Scientist: The target is a DUF7882 domain-containing protein from Agromyces, possibly just one domain of it: MGTLHVGRITRIDLPDIVLAHVHAVVIAKLRIHEPVLVGWISPEGHRDEVLVHPTMPVVVNYDADDRIGLVRDWLERLMRSANGVGGLQLTPEAIEELAAIGGTRVDAGAPAPAS

The starting design is a minibinder of 94 residues: DRLFYAFVAARTPEERRDAARAFQDFAQELRDRAEAGEDLQIFFYDKRTDSFREVTLDQLPGIPEDLPEGVFILLAFDADGRQVGMIVVEVPPQ

Predicted complex (target, then binder):
């Protein structure tokens, strides 16, 4: 499990593959000067949210030194969520879905569709 | 392993040419790192359509001087999924 830190008051535990995708999207939003709402479910089952403002530090800590391949479809879906009114919602279902796709990414040379 | 970030507004024809040069300089830095043996993933994001494309360095044609209105982002990551660079080009309405 890796950790997303926002400011000094928020910690969100995420699998490393999910963390990489979320970090990429959050940084892109902040670099275009847009705040991003990030929501998640705490380990205690509470619905928590943070508005990540461009002036806040964002730090990522990865758990392992494993290689991480980013998945285009997930970057796109996460960015669309981040651009929406509800923000980037990291529900357990979304996290499980992303982690499963990343963990089963075909490394046997199966072609990704060319765009 | 230093991150490269650039944000370029391209309102005038001169600013569009400057953005095209910055984009080319960024692409050349990525090519130089790949030639040095780094394993890179590169994505192109078009905010107009909320779409990402994964691209190779050979698939990056020169950025045309006639960029449409919009926000465009080139993102680069190393083999560990860590961002090594990013360039944002914003073309506002005239």
């Amino acid at each position: 499990m890796g950790t997303l830190h926002v400011g000094r008051i928020t910690r969100i535990d995420l699998p490393d593959i999910v963390l990489a995708h979320v970090h990429a999207v959050v940084i892109a939003k902040l670099r275009i000067h847009e705040p991003v709402l990030v929501g998640w479910i705490s380990p205690e089952g509470h619905r928590d949210e943070v508005l990540v403002h461009p002036t806040m530090p964002v730090v990522v800590n990865y758990d392992a030194d494993d290689r991480i391949g980013l998945v285009r479809d997930w970057l796109e879906r996460l960015m669309r969520s981040a651009n929406g009114v509800g923000g980037l919602q990291l529900t357990p279902e979304a996290i499980e879905e992303l982690a499963a796709i990343g963990g089963t990414r075909v490394d046997a040379g199966a072609p990704a569709p060319a765009s | 392993d230093r991150l490269f970030y650039a944000f370029v507004a391209a309102r005038t024809p001169e600013e569009r040419r400057d953005a095209a040069r910055a984009f080319q300089d960024f692409a050349q830095e990525l090519r130089d790192r790949a030639e040095a043996g780094e394993d890179l993933q590169i994505f192109f994001y078009d905010k107009r359509t909320d779409s990402f494309r994964e691209v190779t360095l050979d698939q990056l044609p020169g950025i045309p001087e006639d960029l449409p209105e919009g926000v465009f982002i080139l993102l680069a990551f190393d083999a560990d999924g860590r961002q090594v660079g990013m360039i944002v080009v914003e073309v506002p309405p005239q």

What does the site look like?

Colleague: All structures here come from a model, and effects on binding are predicted by evaluating those interfaces, not measured. The binder's strands lie against a largely helical surface. Its Phe43, Tyr45, Phe52 and Phe77 cover a patch that includes the target's Ala24, Leu70, Leu75 and Met79, while its Met86 and Val88 meet target Ala28, Arg31 and Ile32. Binder loops form salt bridges with target Glu34 and Arg67 and backbone hydrogen bonds with target Ile68.

Scientist: Taking that as the parent sequence, what does R53P do in the third strand?

Colleague: It is predicted to be strongly deleterious. Binder Arg53 only grazes target Arg72, yet the proline variant has no reliable bound pose. Proline lacks an amide hydrogen and restricts the backbone, so it probably distorts the strand carrying the binder's Phe52.

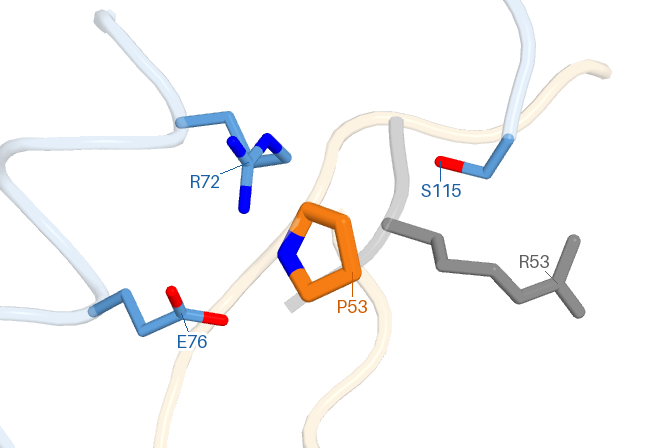
R53P is overlaid on the parent's pose near target Arg72, Glu76 and Ser115, with the old side chain gray, the new one orange and target residues blue. The close-ups each come from a single predicted structure, whose polar contacts are dashed; the text goes by what most predictions agree on, which may be fewer bonds.

Scientist: And T49W, in the loop before that strand?

Colleague: Computed binding goes down sharply. Binder Thr49 has only marginal contact with target Arg80, and with tryptophan the binder cannot be placed confidently. So small a contact doesn't explain the drop; perhaps the turn accommodates a bulky ring poorly.

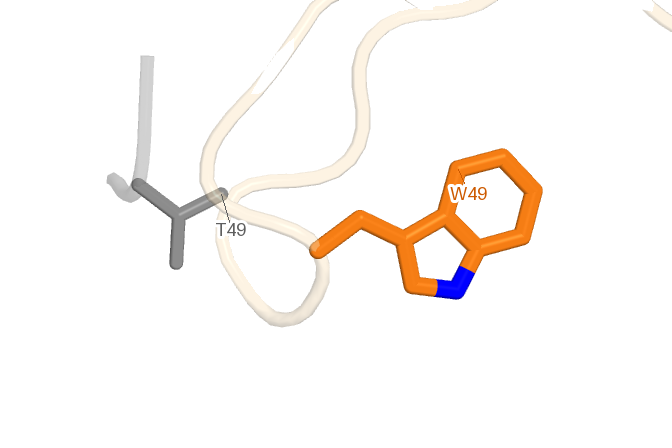
T49W is overlaid on the parent's pose, with no target residue near enough to draw.

Scientist: What about K47E, in the same loop?

Colleague: That variant is expected to be a much weaker binder. Binder Lys47 rests against target Ile32 and forms a salt bridge with target Glu34. Glutamate yields no convincing complex, plausibly because it removes that pairing and brings like charges together.

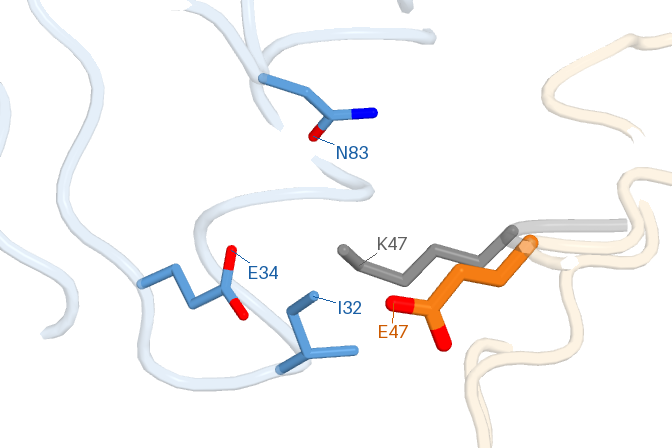
K47E is shown with target Ile32, Glu34 and Asn83.

Scientist: How does F52K fare, in the third strand?

Colleague: It comes out far behind in the prediction. Binder Phe52 lies against target Arg72, Leu75, Glu76 and Met79, and its backbone hydrogen-bonds to that arginine and glutamate. With lysine the pose is uncertain. A flexible, charged chain presumably cannot reproduce the ring's fit against this helix.

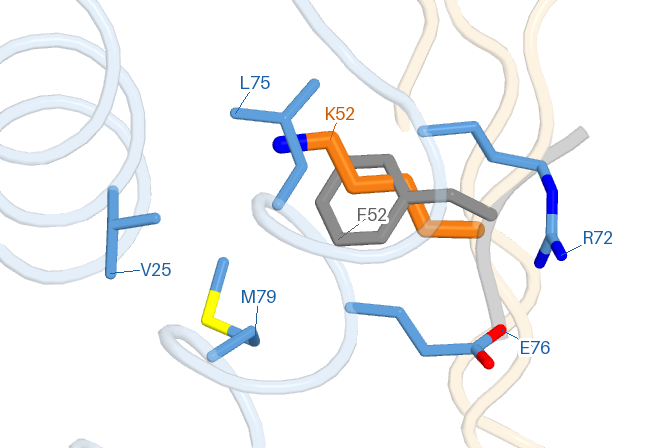
F52K is overlaid on the parent's pose beside target Val25, Arg72, Leu75, Glu76 and Met79.

Scientist: Further along that strand, what does E54R do?

Colleague: It is predicted to be neutral. Binder Glu54 just brushes target Arg72, whereas arginine hydrogen-bonds to the backbone of target Leu70. Binder Gln41 also gains a bond to the backbone of target Ile68. These bonds may only repay the cost of displacing water, and the parent sequence stays unchanged.

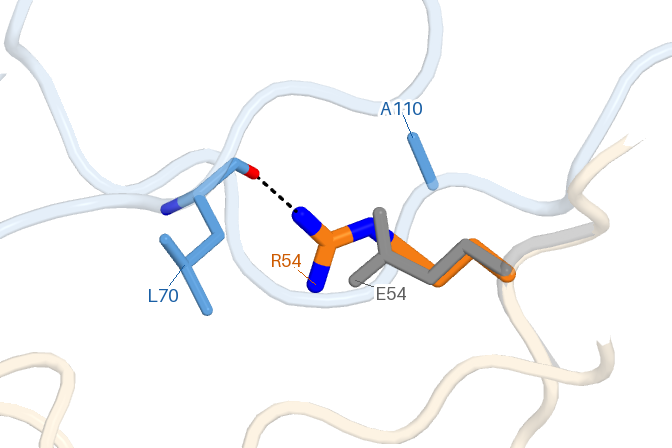
E54R is shown with target Leu70 and Ala110.

Scientist: And F77K, in the fourth strand?

Colleague: Computed binding falls steeply. Binder Phe77 covers target Ala24 and Leu70, and no dependable pose emerges with lysine. Those nonpolar side chains cannot compensate a buried charge, which likely adds to the cost of losing the ring.

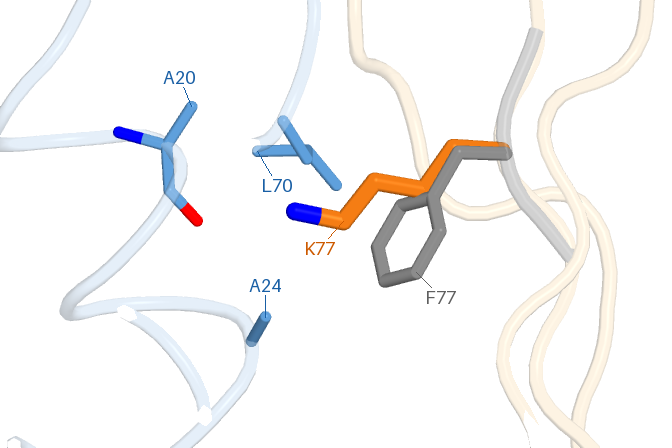
F77K is overlaid on the parent's pose near target Ala20, Ala24 and Leu70.

Scientist: What happens with D39E, in the loop before the second strand?

Colleague: It is predicted to be beneficial, and it joins the parent sequence. Both aspartate and glutamate form a salt bridge with target Arg67, while binder Met86 loses its contact with target Ala28. The extra methylene may let the charges meet more comfortably, though the contacts alone don't explain the gain.

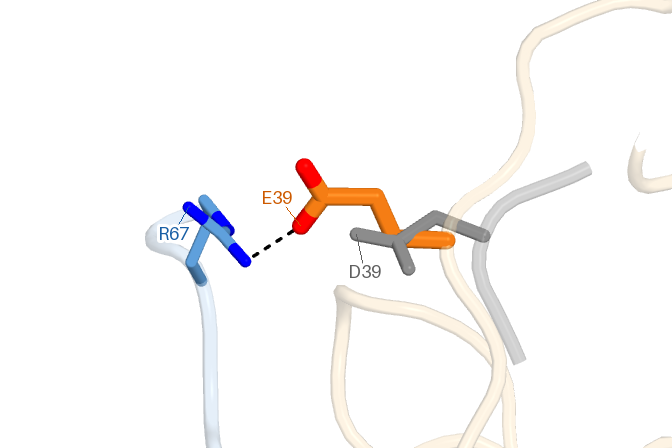
D39E is shown with target Arg67.

Scientist: What about E14A, in the first helix?

Colleague: Computed binding holds about level, so the substitution is not kept. Neither residue makes lasting contact with the target. Elsewhere, binder Phe52 gains packing against target Arg72, binder Asp80 approaches the like-charged target Asp65, and binder Ile73 leaves target Ala28, with no evident net effect.

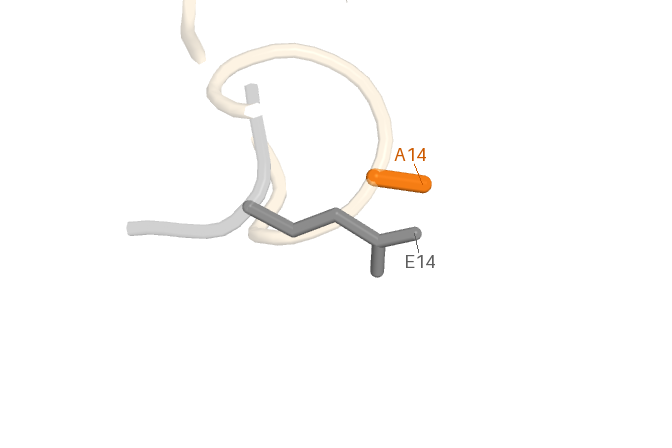
E14A is shown with the parent overlaid on the variant's pose and no target residue near enough to draw.

Scientist: How does K47S compare with the parent sequence?

Colleague: It is predicted to be highly deleterious. Serine is too short to replace the lysine against target Ile32, has no charge to offer target Glu34, and leaves the pose unresolved. Since an uncharged residue also does badly here, the lysine's own interactions seem to matter, beyond any repulsion from glutamate.

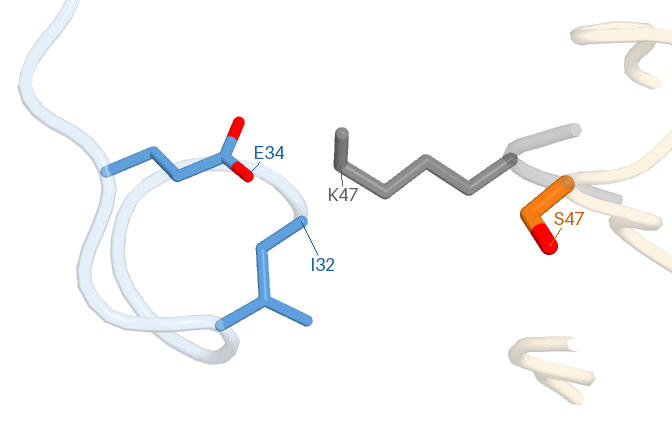
K47S is overlaid on the parent's pose beside target Ile32 and Glu34.

Scientist: And F52W?

Colleague: It is expected to be a far weaker binder. The parent's Phe52 fits against target Leu75, Glu76 and Met79, but tryptophan gives no trustworthy arrangement. Together with the lysine result, this suggests that the site selects for size and shape, and that being aromatic is not enough.

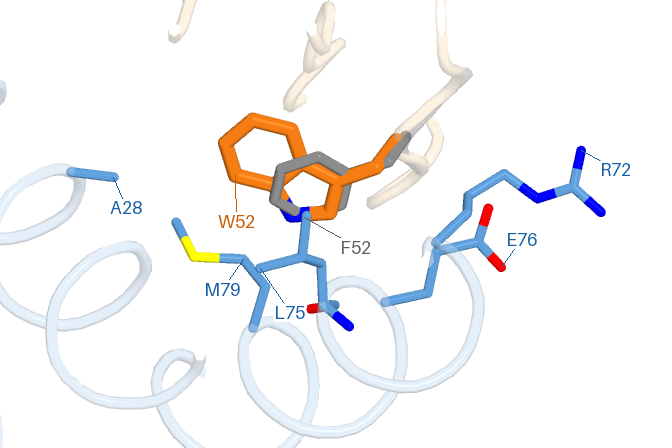
F52W is shown with target Ala28, Arg72, Leu75, Glu76 and Met79.

Scientist: What does F43E do, in the second strand?

Colleague: Computed binding goes down a long way. Binder Phe43 nestles against target Leu70, Arg72 and Leu75, and the glutamate variant has no well-defined pose. Any attraction to the arginine apparently cannot make up for losing a nonpolar surface against the leucines.

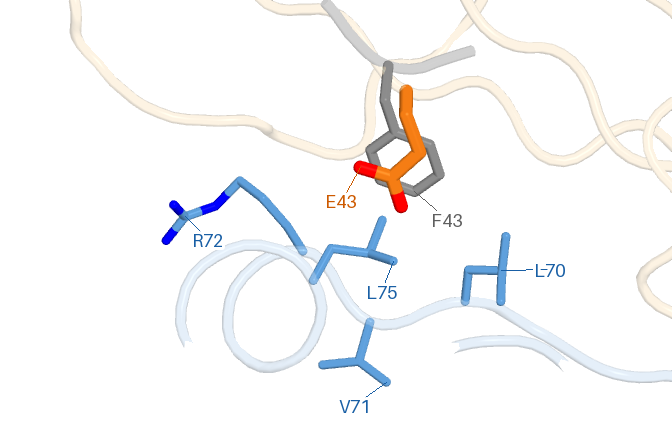
F43E is overlaid on the parent's pose near target Leu70, Val71, Arg72 and Leu75.

Scientist: And V88T, in the fifth strand?

Colleague: That comes out behind in the prediction. Binder Val88 sits against target Ile32, while threonine loses that contact and only skims target Arg31. The two side chains are similar in shape, so exchanging a methyl for a hydroxyl probably spoils a small hydrophobic contact.

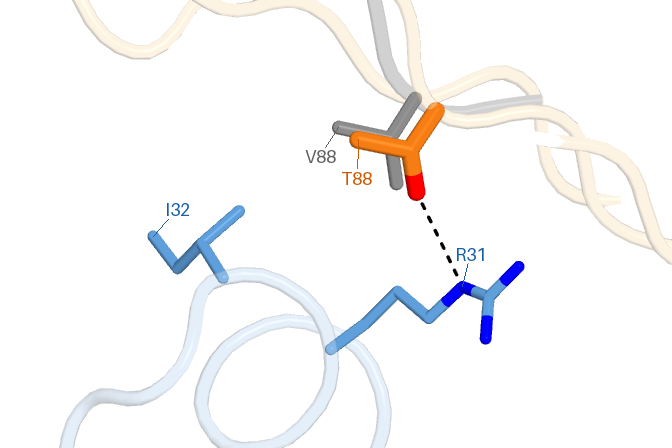
V88T is shown with target Arg31 and Ile32.

Scientist: What about D80H, in the loop after the fourth strand?

Colleague: Computed binding goes up substantially, and the parent sequence now carries D39E/D80H. Binder Asp80 makes only glancing contact with the target loop from Asp65 to Ile68, whereas histidine settles against target Asp65 and Asp66. Binder Met86 also regains target Ala28 as binder Ile73 loses it. The likely benefit is removing a negative charge beside an acidic loop while adding a ring to lie against it, though this variant cannot separate those effects.

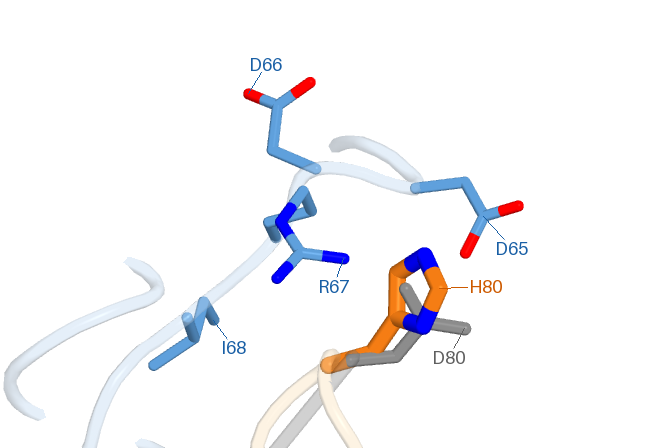
D80H is shown with target Asp65, Asp66, Arg67 and Ile68.

Scientist: How does S51N fare, in the third strand?

Colleague: It is expected to be a weaker binder. Binder Ser51 lightly touches target Glu76 and Arg80. Asparagine hydrogen-bonds to that arginine, but the backbone of binder Asp50 loses its own bond to it, and binder Ile73 replaces Met86 against target Ala28. The new bond may come at the expense of a better arrangement.

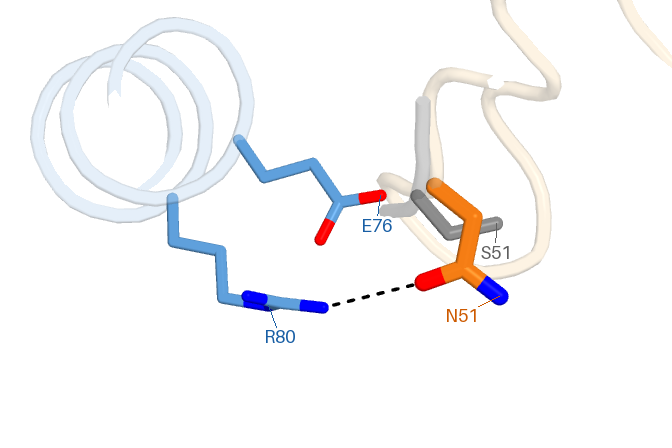
S51N is shown with target Glu76 and Arg80.

Scientist: And R53W?

Colleague: The prediction is neutral, so the parent sequence stands. Tryptophan, like arginine, hardly reaches target Arg72. Tolerance of such a different side chain supports the idea that proline's problem lies in the backbone.

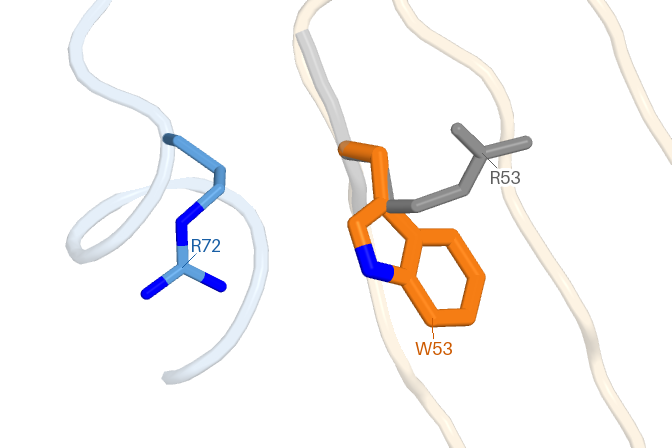
R53W is shown with target Arg72.

Scientist: What does F43N do?

Colleague: It is predicted to be strongly deleterious. Where phenylalanine presses against target Leu70, Arg72 and Leu75, asparagine scarcely meets the leucines. Binder Gln41 also stops packing against target Leu70, and binder Thr49 and Phe52 lose their backbone hydrogen bonds to target Arg80 and Arg72, respectively. As with glutamate, a smaller polar group seems unable to seat this face of the binder.

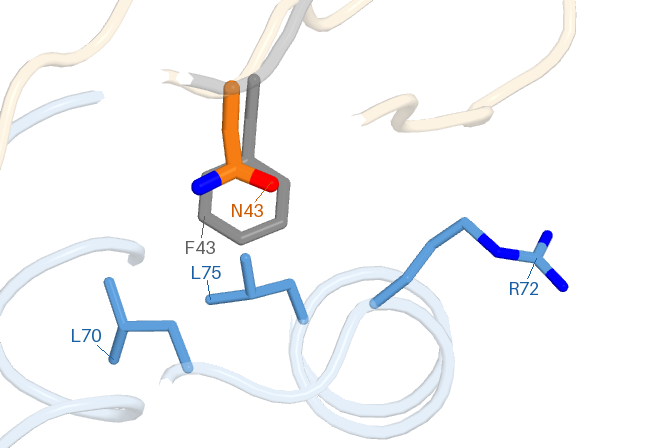
F43N is shown with target Leu70, Arg72 and Leu75.

Scientist: What about R53Y?

Colleague: Computed binding is essentially unchanged, and arginine stays. Tyrosine has the same faint contact with target Arg72, so this side chain appears to contribute little to the interface.

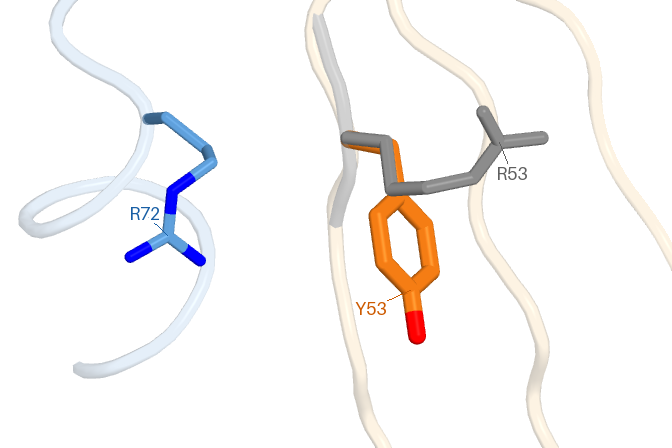
R53Y is shown with target Arg72.

Scientist: And Q41T, in the second strand?

Colleague: It comes out far behind in the prediction. Binder Gln41 lies along target Gly69 and Leu70 and hydrogen-bonds to the latter's backbone, while threonine makes no persistent contact. Backbone bonds from binder Thr49, Phe52 and Gly81 to target Arg80, Arg72 and Ile68, respectively, also disappear. Glutamine's reach probably helps hold the wider interface in register.

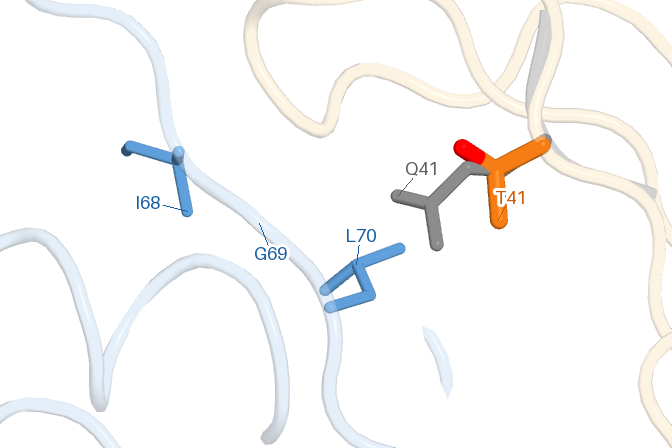
Q41T is shown with target Ile68, Gly69 and Leu70.

Scientist: Which design is best overall?

Colleague: The D39E/D80H variant, which is expected to be a much stronger binder than the starting design: DRLFYAFVAARTPEERRDAARAFQDFAQELRDRAEAGEELQIFFYDKRTDSFREVTLDQLPGIPEDLPEGVFILLAFDAHGRQVGMIVVEVPPQ

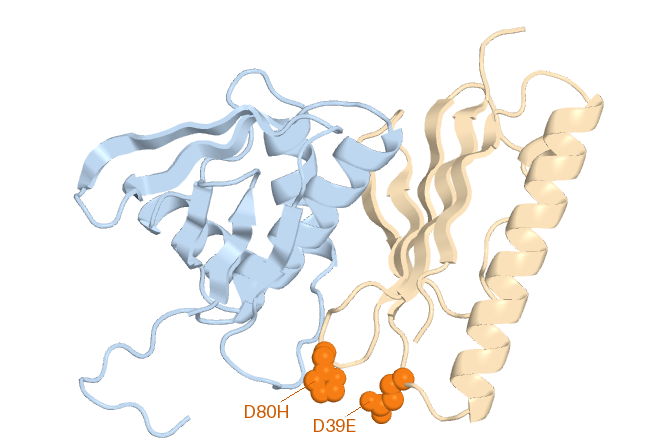
The whole final complex is shown with the target pale blue, the binder pale orange and the D39E/D80H side chains as orange spheres.

Scientist: So what does this target want from a binder?

Colleague: The predictions favor a nonpolar core, with phenylalanine at binder positions 43, 52 and 77 covering target Ala24, Leu70, Leu75 and Met79, and valine at 88 against target Ile32. Around it, they favor binder Gln41 reaching the backbone of target Leu70, binder Lys47 pairing with target Glu34, binder Glu39 pairing with target Arg67, and binder His80 in place of an acid beside target Asp65 and Asp66.

On the binder, they disfavor polar or charged replacements in that core, tryptophan at 49 or 52, asparagine at 51, proline at 53, shortening Gln41 to threonine, and giving up Lys47. The other substitutions at 14, 53 and 54 make little predicted difference, and an added hydrogen bond does not by itself raise computed binding.